Reading nanobody mutations at a site on 5-formyltetrahydrofolate cyclo-ligase

This site poses a mixed chemical problem. Leucines, prolines and tyrosines lie beside charged side chains and loops with exposed backbone, so a binder has to cover greasy surface without stranding polar groups that would otherwise bond to water. The target is 5-formyltetrahydrofolate cyclo-ligase from Methylococcus, and the binder is a nanobody. All structures and binding outcomes here are computed, and none is measured.

Target sequence: MVQGRKHATAQTGNTLCHPPSMNTLADIRTRIREWRRAQSPAHVRRTSLLIAGRCIDAGWLDGAARMAAYLPNDGEVDTTVLFEYLRERGRTAFIPLLRKHTLWFGPYVGPAALRPNRYGIPEPAIDGRMITDARELDLVFVPLVAFDPRGHRLGMGGGYYDRTFAFRLAEPARASPRLIGLAFEGQKVERLEARPWDVPLDTAVTEAGIYHFPGRGSASP

Starting nanobody: QVQLQESGGGLVQAGGSLRLTCALSERILGTNFLGWFRQPPGKEREFVASLTRNLGLTHYTDSVKGRFTISRDNAENTLYLQMNSLKTEDTAVYYCAALAGLAAIPSDGLAYWGQGTQVTVSS

Predicted complex (target, then binder):
């Protein structure tokens, strides 16, 4: 299935039925990233504002002492409003940095304080108050390419979030951190195959609503 | 097939200038983090300059600050490195790169690299 679902053919009597085992995660990544790239800048801005508003109205940011979010890349939901919301209230959010095969989290105090790592990727200065144990986070906004109704997510394949939050699988009664995926509604797919080491989301937020995923053991925050 | 293609290298006298060009393919158009790296003879590849599109940020390694300028032409989907006041220690193979996000690293590596272009600075 090279071209995805542009114009379904009825040659087999199937109307673009669920892809067989031949619809790889790579194919899903390509299709969704192309779709996301095609969205106008104005639409992305408006939709990201709606998504941020849902997160703020849910009270999650006010209830979390240590919140992490990502710096947007590749057409991801824009997190700027979340960072500004906290900054205006005298609070500092955290952003990820690469540490071997996992993520550490450092304070985000604005673009001017970022420094390139050896790969040229902007990171917080390491001489700040780093979170080296992700258990210390209360709330984490996670980037994704796709998600499904069961809370499985598809990233870019490097596995950094899965490895960093692997303790959630070994400690199913642990309530924190809460893992919230930010996505546009068009990034929702019917089903993602999950491997035993894939860490699911607790929640996903789109412009269409908030998706709560059962079975995570997260009762509140 | 090639996602990044460098050009503009060559032989130049110390004190001279070169402008390196990197053509970016459509498959990396969504990438915000772009950079230039170099590999001097007998040394490891090292960071030279980066551009973060969505934040409007540029960074330079200390040895090139004030002499090199990274920029992008949105209309031509091209990344540039303007190199002025070149020194013999700037001799290297120069690579452009489209870099993974902080937490969205592809399974096939941390960056997409070009094939490199040789810059040789003679005294």
């Amino acid at each position: 299935m090279v071209q995805g679902r542009k114009h379904a053919t009825a040659q087999t009597g199937n109307t673009l039925c669920h892809p067989p085992s031949m619809n790889t995660l790579a194919d899903i990544r390509t299709r969704i990233r192309e779709w996301r790239r095609a969205q106008s800048p104005a639409h992305v801005r408006r939709t990201s504002l709606l998504i941020a508003g849902r997160c703020i109205d849910a009270g999650w940011l006010d209830g979390a002492a240590r919140m992490a979010a990502y710096l947007p890349n590749d057409g991801e939901v824009d997190t700027t409003v979340l960072f500004e919301y906290l900054r205006e209230r005298g609070r500092t959010a955290f952003i990820p940095l690469l540490r071997k095969h996992t993520l550490w989290f450092g304070p985000y105090v604005g673009p001017a304080a970022l420094r390139p790592n050896r790969y040229g990727i902007p990171e917080p200065a390491i001489d700040g108050r780093m979170i080296t144990d992700a258990r210390e986070l209360d709330l984490v906004f996670v980037p994704l390419v796709a998600f499904d109704p069961r809370g499985h997510r598809l990233g870019m394949g490097g596995g950094y979030y899965d490895r960093t939050f692997a303790f959630r699988l070994a400690e199913p009664a642990r309530a924190s951190p809460r893992l919230i995926g930010l996505a546009f509604e068009g990034q929702k797919v019917e089903r993602l195959e999950a491997r035993p080491w894939d860490v699911p989301l607790d929640t996903a937020v789109t412009e269409a609503g908030i998706y709560h995923f059962p079975g995570r053991g997260s009762a509140s925050p | 097939q090639v996602q990044l293609q460098e050009s503009g290298g060559g032989l130049v006298q110390a004190g001279g200038s070169l402008r390196l060009t990197c053509a970016l393919s459509e498959r990396i158009l969504g990438t915000n983090f772009l950079g230039w790296f170099r590999q001097p003879p007998g040394k490891e590849r090292e960071f030279v300059a980066s551009l973060t599109r969505n934040l409007g940020l540029t960074h330079y390694t200390d040895s090139v600050k004030g002499r090199f300028t990274i920029s992008r032409d949105n209309a031509e989907n091209t990344l540039y490195l303007q190199m002025n006041s070149l020194k013999t220690e700037d001799t290297a193979v120069y690579y452009c790169a489209a870099l993974a996000g902080l937490a969205a690293i592809p399974s096939d590596g941390l960056a997409y690299w070009g094939q490199g272009t040789q810059v040789t600075v003679s005294s």

Numbering is sequential along each chain, not by an antibody scheme. Each mutant is built on and compared with the baseline, meaning the best design so far.

The first mutant changes CDR3 with L99W, G101Y, L102M and S107Y. Leu99 rests against target Tyr119, Gly120 and Ile121, Gly101 grazes target Asn73, Leu102 meets target Pro96 and Ile121, and Ser107 has no lasting partner. It is predicted to bind far worse, and no reliable complex emerges. Three new aromatic rings may overcrowd the loop, though no single mutation can be blamed.

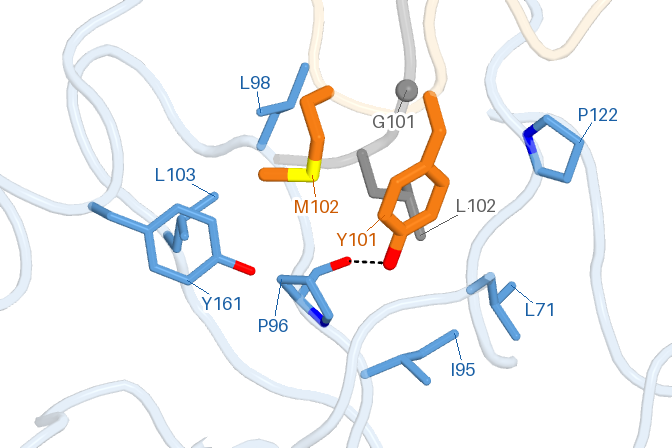
L102M and G101Y near target Pro96, Leu98 and Tyr161, with old side chains gray, new ones orange and target residues blue. Dashes in these pictures mark polar contacts in a single prediction; the text follows the consensus of the predictions, so the two can differ.

H59Y replaces a CDR2 histidine that hydrogen-bonds to the backbone of target Leu114 and lies against Pro116. Computed binding goes down, and the nanobody's placement becomes uncertain. Tyrosine is longer and probably cannot put its polar group where histidine does.

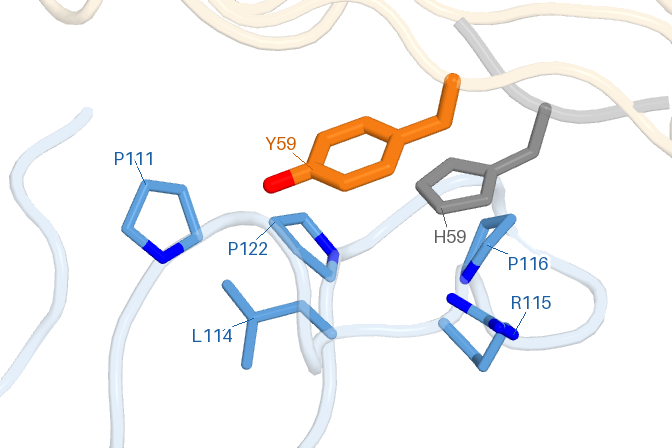
H59Y beside target Leu114, Arg115 and Pro116.

S107E puts an acid at a CDR3 position with no persistent target contact. The calculation favors it, and it becomes the baseline. Glu107 only brushes target Tyr119, which does not explain the gain. The interface may settle differently: nanobody Gly30 adds a backbone hydrogen bond with target Gly75, Leu55 reaches target Leu71, and Phe33 trades target Asn73 for Gly120.

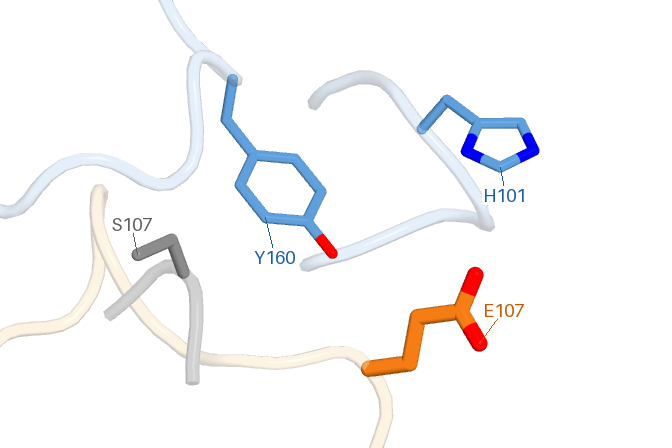
S107E near target His101 and Tyr160, with the old nanobody overlaid on the new pose.

Next come G30L, H59Y, A100F and A103S together. Gly30 in CDR1 pairs its backbone with those of target Asp74 and Gly75, and His59 touches target Pro116. In CDR3, the Ala100 backbone bonds to target Asn73, while Ala103 skims target Gly158 and Tyr160. This mutant is strongly disfavored by the calculation and has no dependable pose. H59Y is already unfavorable alone and may contribute, but the other effects cannot be separated.

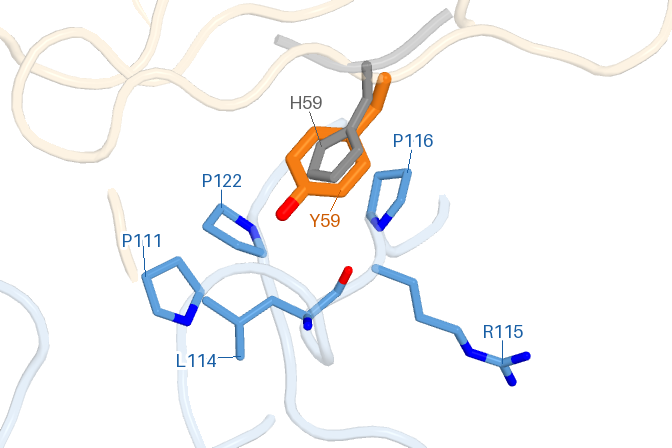
H59Y in the combined mutant, with target Leu114, Pro116 and Pro122.

A100P alters the alanine whose backbone bonds to target Asn73. The mutant is predicted to bind more weakly. Pro100 keeps that bond, but nanobody Ile105 loses its contact with target Leu98. Proline restricts backbone angles, so the cost may come from reshaping CDR3 farther along.

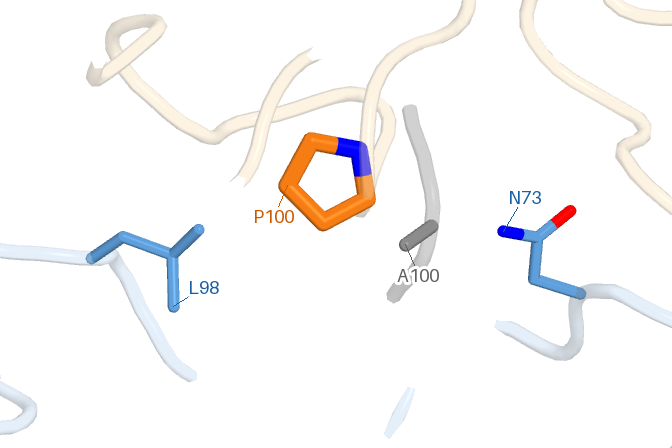
A100P with target Asn73 and Leu98, the old nanobody overlaid on the new pose.

L29M and I105L change a CDR1 leucine lying against target Arg37 and a CDR3 isoleucine lying against target Leu98. Computed binding drops. Met29 makes only glancing contact with Arg37, whereas Leu105 keeps Leu98 and adds target Tyr119. Nanobody Leu57 also leaves target Pro122, and Phe33 moves from target Gly120 back to Asn73. The scattered losses plausibly outweigh the additions.

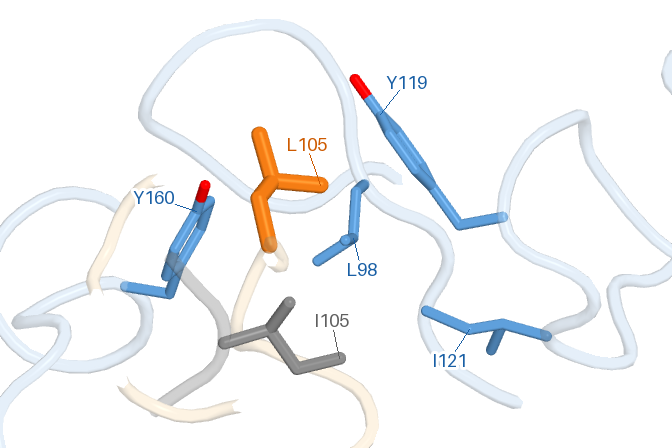
I105L among target Leu98, Tyr119, Ile121 and Tyr160.

E26H removes a negative charge from a CDR1 residue whose backbone hydrogen-bonds to target Arg37. Predicted binding is about unchanged, so the baseline keeps Glu26. His26 makes the same bond, presumably because a backbone contact here depends little on the side chain.

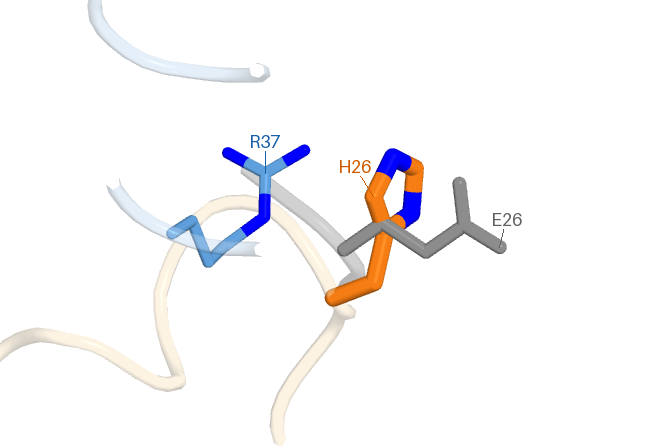
E26H beside target Arg37.

N54W and L102I come as a pair. Asn54 in CDR2 hydrogen-bonds to the backbone of target Pro72, and Leu102 sits against target Pro96. Computed binding falls sharply, and the model cannot place the nanobody with confidence. Tryptophan may be too bulky for that polar spot, and isoleucine's branch near the backbone may strain CDR3, but neither is tested alone.

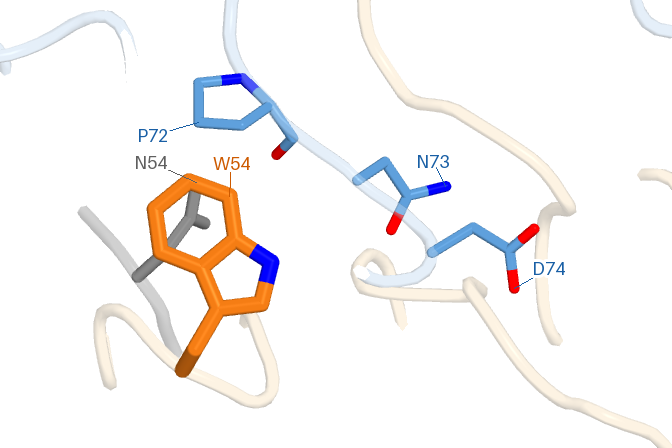
N54W near target Pro72, Asn73 and Asp74, with the mutant overlaid on the earlier pose.

A104V enlarges a CDR3 alanine that has no regular partner on the target. The calculation disfavors it, and no trustworthy pose is found. The contacts offer no explanation, although the loop may need a small residue here to hold its shape.

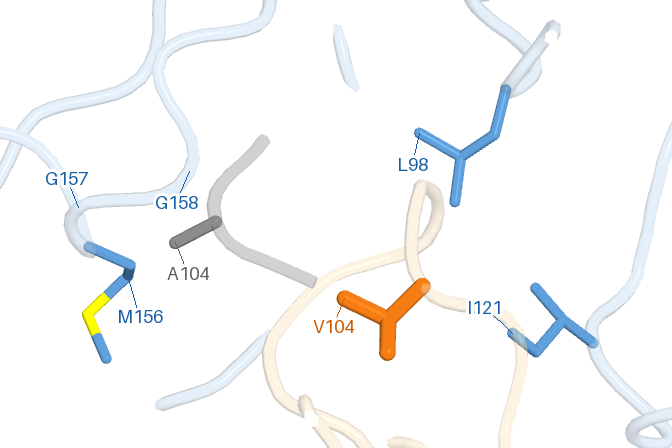
A104V overlaid on the earlier pose, near target Leu98, Ile121 and Met156.

L102T and A103I shift bulk one step along CDR3. Beforehand, Leu102 contacts target Pro96, and Ala103 just reaches target Gly158 and Tyr160. The pair is predicted to bind better and is carried forward. Thr102 hydrogen-bonds to target Glu76 and meets Pro143, while Ile103 covers target Leu71 and Asn73. Nanobody Ala104 takes over Pro96, and the backbones of Ala100 and Gly101 bond to target Arg33 and Asn73 respectively, though Gly30 loses its bond to target Gly75. This suggests that the whole loop reseats.

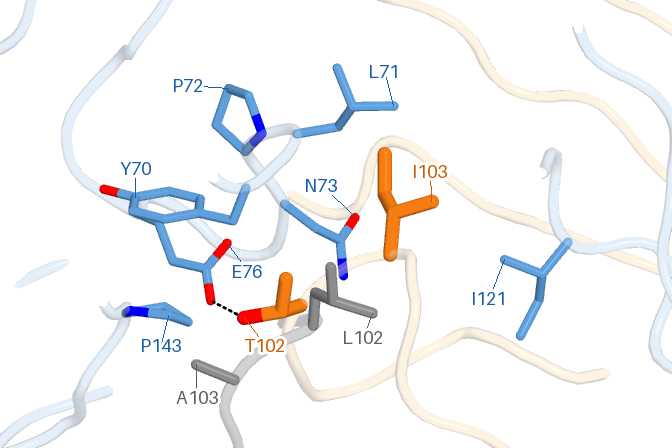
A103I and L102T near target Leu71, Asn73, Glu76 and Pro143, with the old nanobody overlaid on the new pose.

T52F and G101S follow. Thr52 in CDR2 touches target Pro122, and the Gly101 backbone bonds to target Asn73. Computed binding goes up, and both mutations join the baseline. Phe52 spans target Leu71 and Pro122, and Ser101 contacts target Met156. Among other shifts, nanobody Gly30 regains its bond to target Gly75, while Thr102 loses its bond to target Glu76. Fuller coverage of nonpolar surface is a likely reason, with each mutation's share unknown.

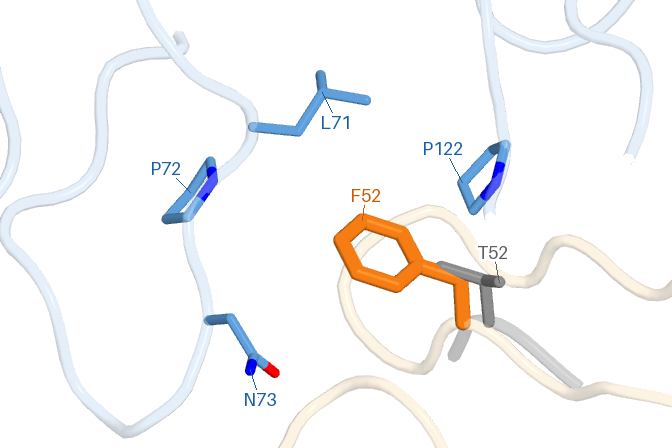
T52F with target Leu71, Pro72, Asn73 and Pro122.

T31S and I105V each remove one carbon. Thr31 in CDR1 lightly touches target Asn73 and Asp74, and Ile105 now rests on target Tyr119. The mutant is predicted to bind far more weakly. Ser31 only grazes Asn73, and Val105 gives up Tyr119 for a faint contact with target Tyr160. Either trim could be removing support from its loop.

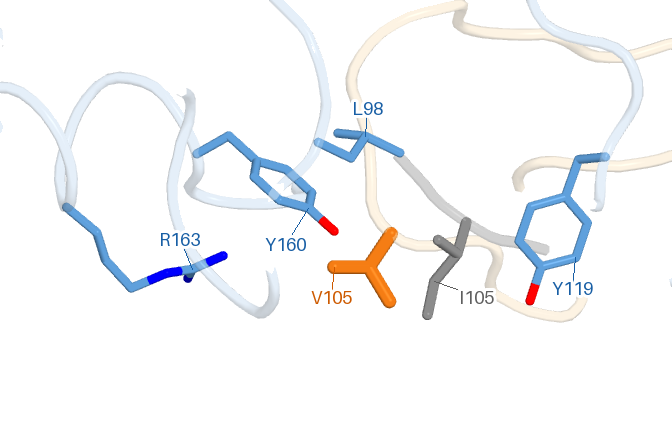
I105V near target Leu98, Tyr119, Tyr160 and Arg163.

T31G with I105V starts from those same contacts. Here too, computed binding goes far down. Val105 keeps target Tyr119 this time, so losing that contact cannot explain both results. Gly31 still skims target Asn73 and Asp74, but neighboring Gly30 loses its backbone bonds to target Asp74 and Gly75. Thr31 may help shape CDR1, although the shared I105V remains a suspect.

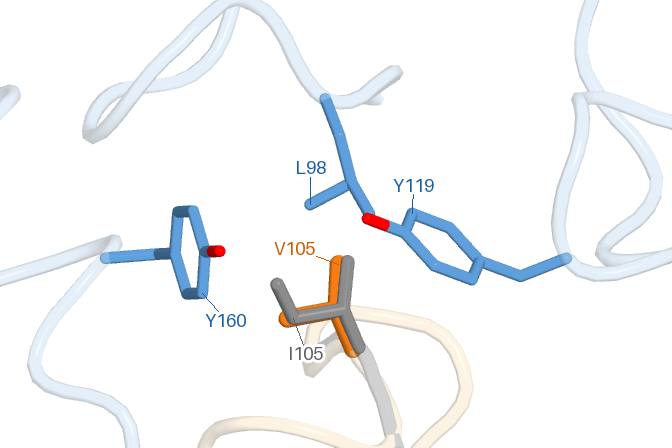
I105V in the T31G mutant, with target Leu98, Tyr119 and Tyr160.

S101T and T102L change a serine contacting target Met156 and a threonine now contacting target Asn73. This mutant is predicted to bind more tightly and becomes the baseline. Thr101 stays on Met156, while Leu102 spreads across target Leu71, Asn73 and Ile121. With the bond to target Glu76 already gone, a larger nonpolar side chain probably suits the spot. Leucine is the starting residue here, returning to different surroundings.

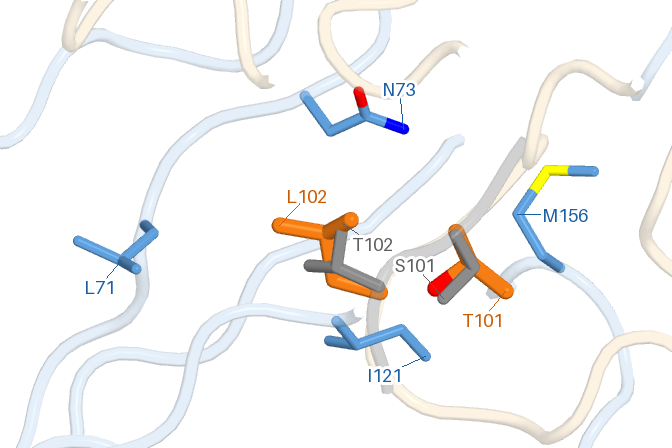
T102L and S101T among target Leu71, Asn73, Ile121 and Met156.

Another mutant combines G30S, A100L, T101S and D108N. The Gly30 and Ala100 backbones bond to target Asp74 and Asn73 respectively, Thr101 touches target Met156, and Asp108 brushes target Tyr160. The set is favored by the calculation and is kept. Ser30 pairs its backbone with target Asp74 and Gly75, adds a side-chain bond to Asp74 and meets target Arg37. Leu100 retains the Asn73 bond and reaches target Arg33 and Met156. Ser101 makes only light contacts, and Asn108 none that last. The gains at positions 30 and 100 plausibly outweigh the losses, which include hydrogen bonds from nanobody Asn54 and Tyr112 to target Pro72 and Arg33.

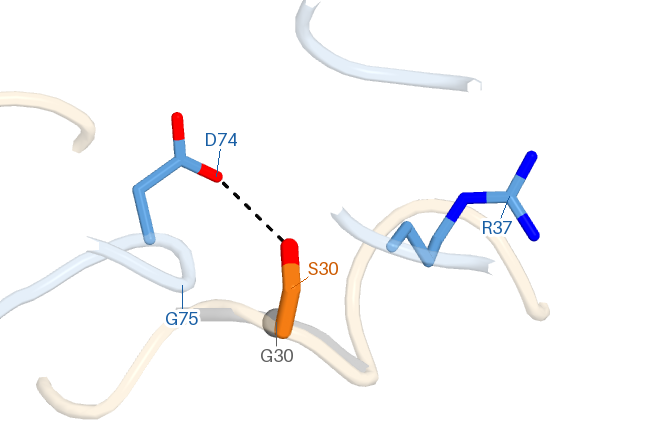
G30S beside target Arg37, Asp74 and Gly75.

N32A and L110Y alter CDR1 and CDR3. Asn32 hydrogen-bonds to the backbone of target Pro72, lies against target Asn73 and bonds to it through its own backbone. Leu110 contacts target Met156. The pair is predicted to bind much worse. Ala32 scarcely reaches Asn73, and nanobody Ser30 loses its bonds to target Asp74. Tyr110 leaves Met156 to lean on target Tyr119 and bond to its backbone. Disruption of the CDR1 polar network seems the likelier cause, but the two mutations are not separated.

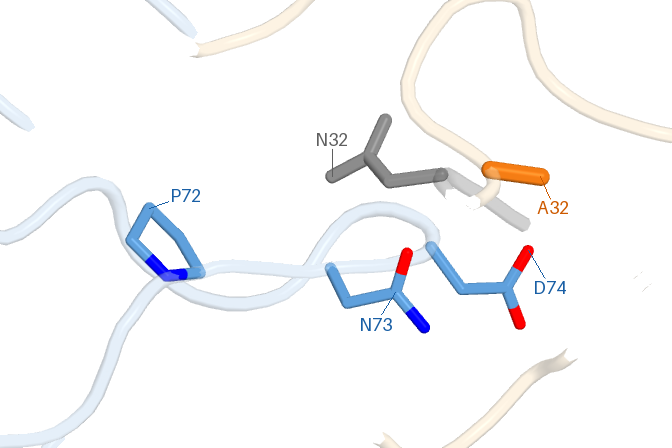
N32A beside target Pro72, Asn73 and Asp74.

The best design overall carries G30S, T52F, A100L, G101S, A103I, S107E and D108N. It is predicted to bind far better than the starting nanobody, and its interface is modelled with confidence.

Final sequence: QVQLQESGGGLVQAGGSLRLTCALSERILSTNFLGWFRQPPGKEREFVASLFRNLGLTHYTDSVKGRFTISRDNAENTLYLQMNSLKTEDTAVYYCAALLSLIAIPENGLAYWGQGTQVTVSS

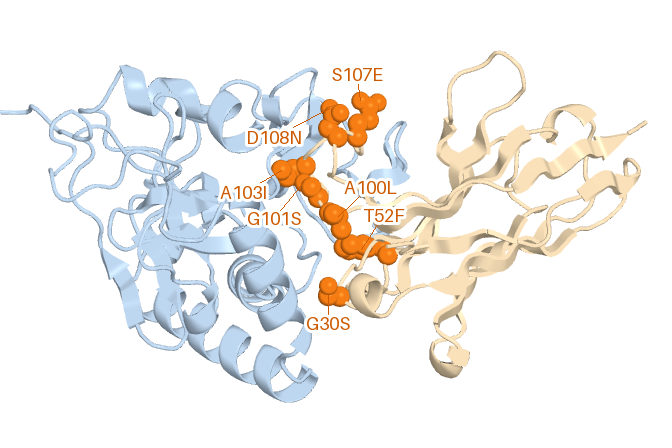
The final complex, with the target pale blue, the nanobody pale orange and side chains that differ from the start as orange spheres.

What the predictions favor on this target is polar pairing along its Pro72 to Gly75 loop, with hydrophobic packing around it. Small hydrogen-bonding side chains, nanobody Ser30 and Asn32, suit that loop, helped by backbone bonds from Phe33, Leu99 and Leu100 to target Asn73. Nanobody His59 bonds to the backbone of target Leu114 and is preferred over tyrosine.

For packing, the favored design puts aromatic Phe52 on target Leu71 and framework Phe37 and Phe47 on target Tyr119. CDR3 supplies aliphatic side chains: Leu99 and Leu102 on target Ile121, Leu100 and Leu110 on target Met156, Ile103 on target Pro96, Leu103 and Tyr161, and Ile105 on target Tyr119. Glutamate is favored at nanobody position 107 despite little direct contact.

In the nanobody, the predictions argue directly against Tyr59, Pro100 and Val104. With less certainty, because those mutations come in groups, they also argue against crowding CDR3 with aromatics, putting tryptophan at position 54, and trimming Thr31, Asn32 or Ile105.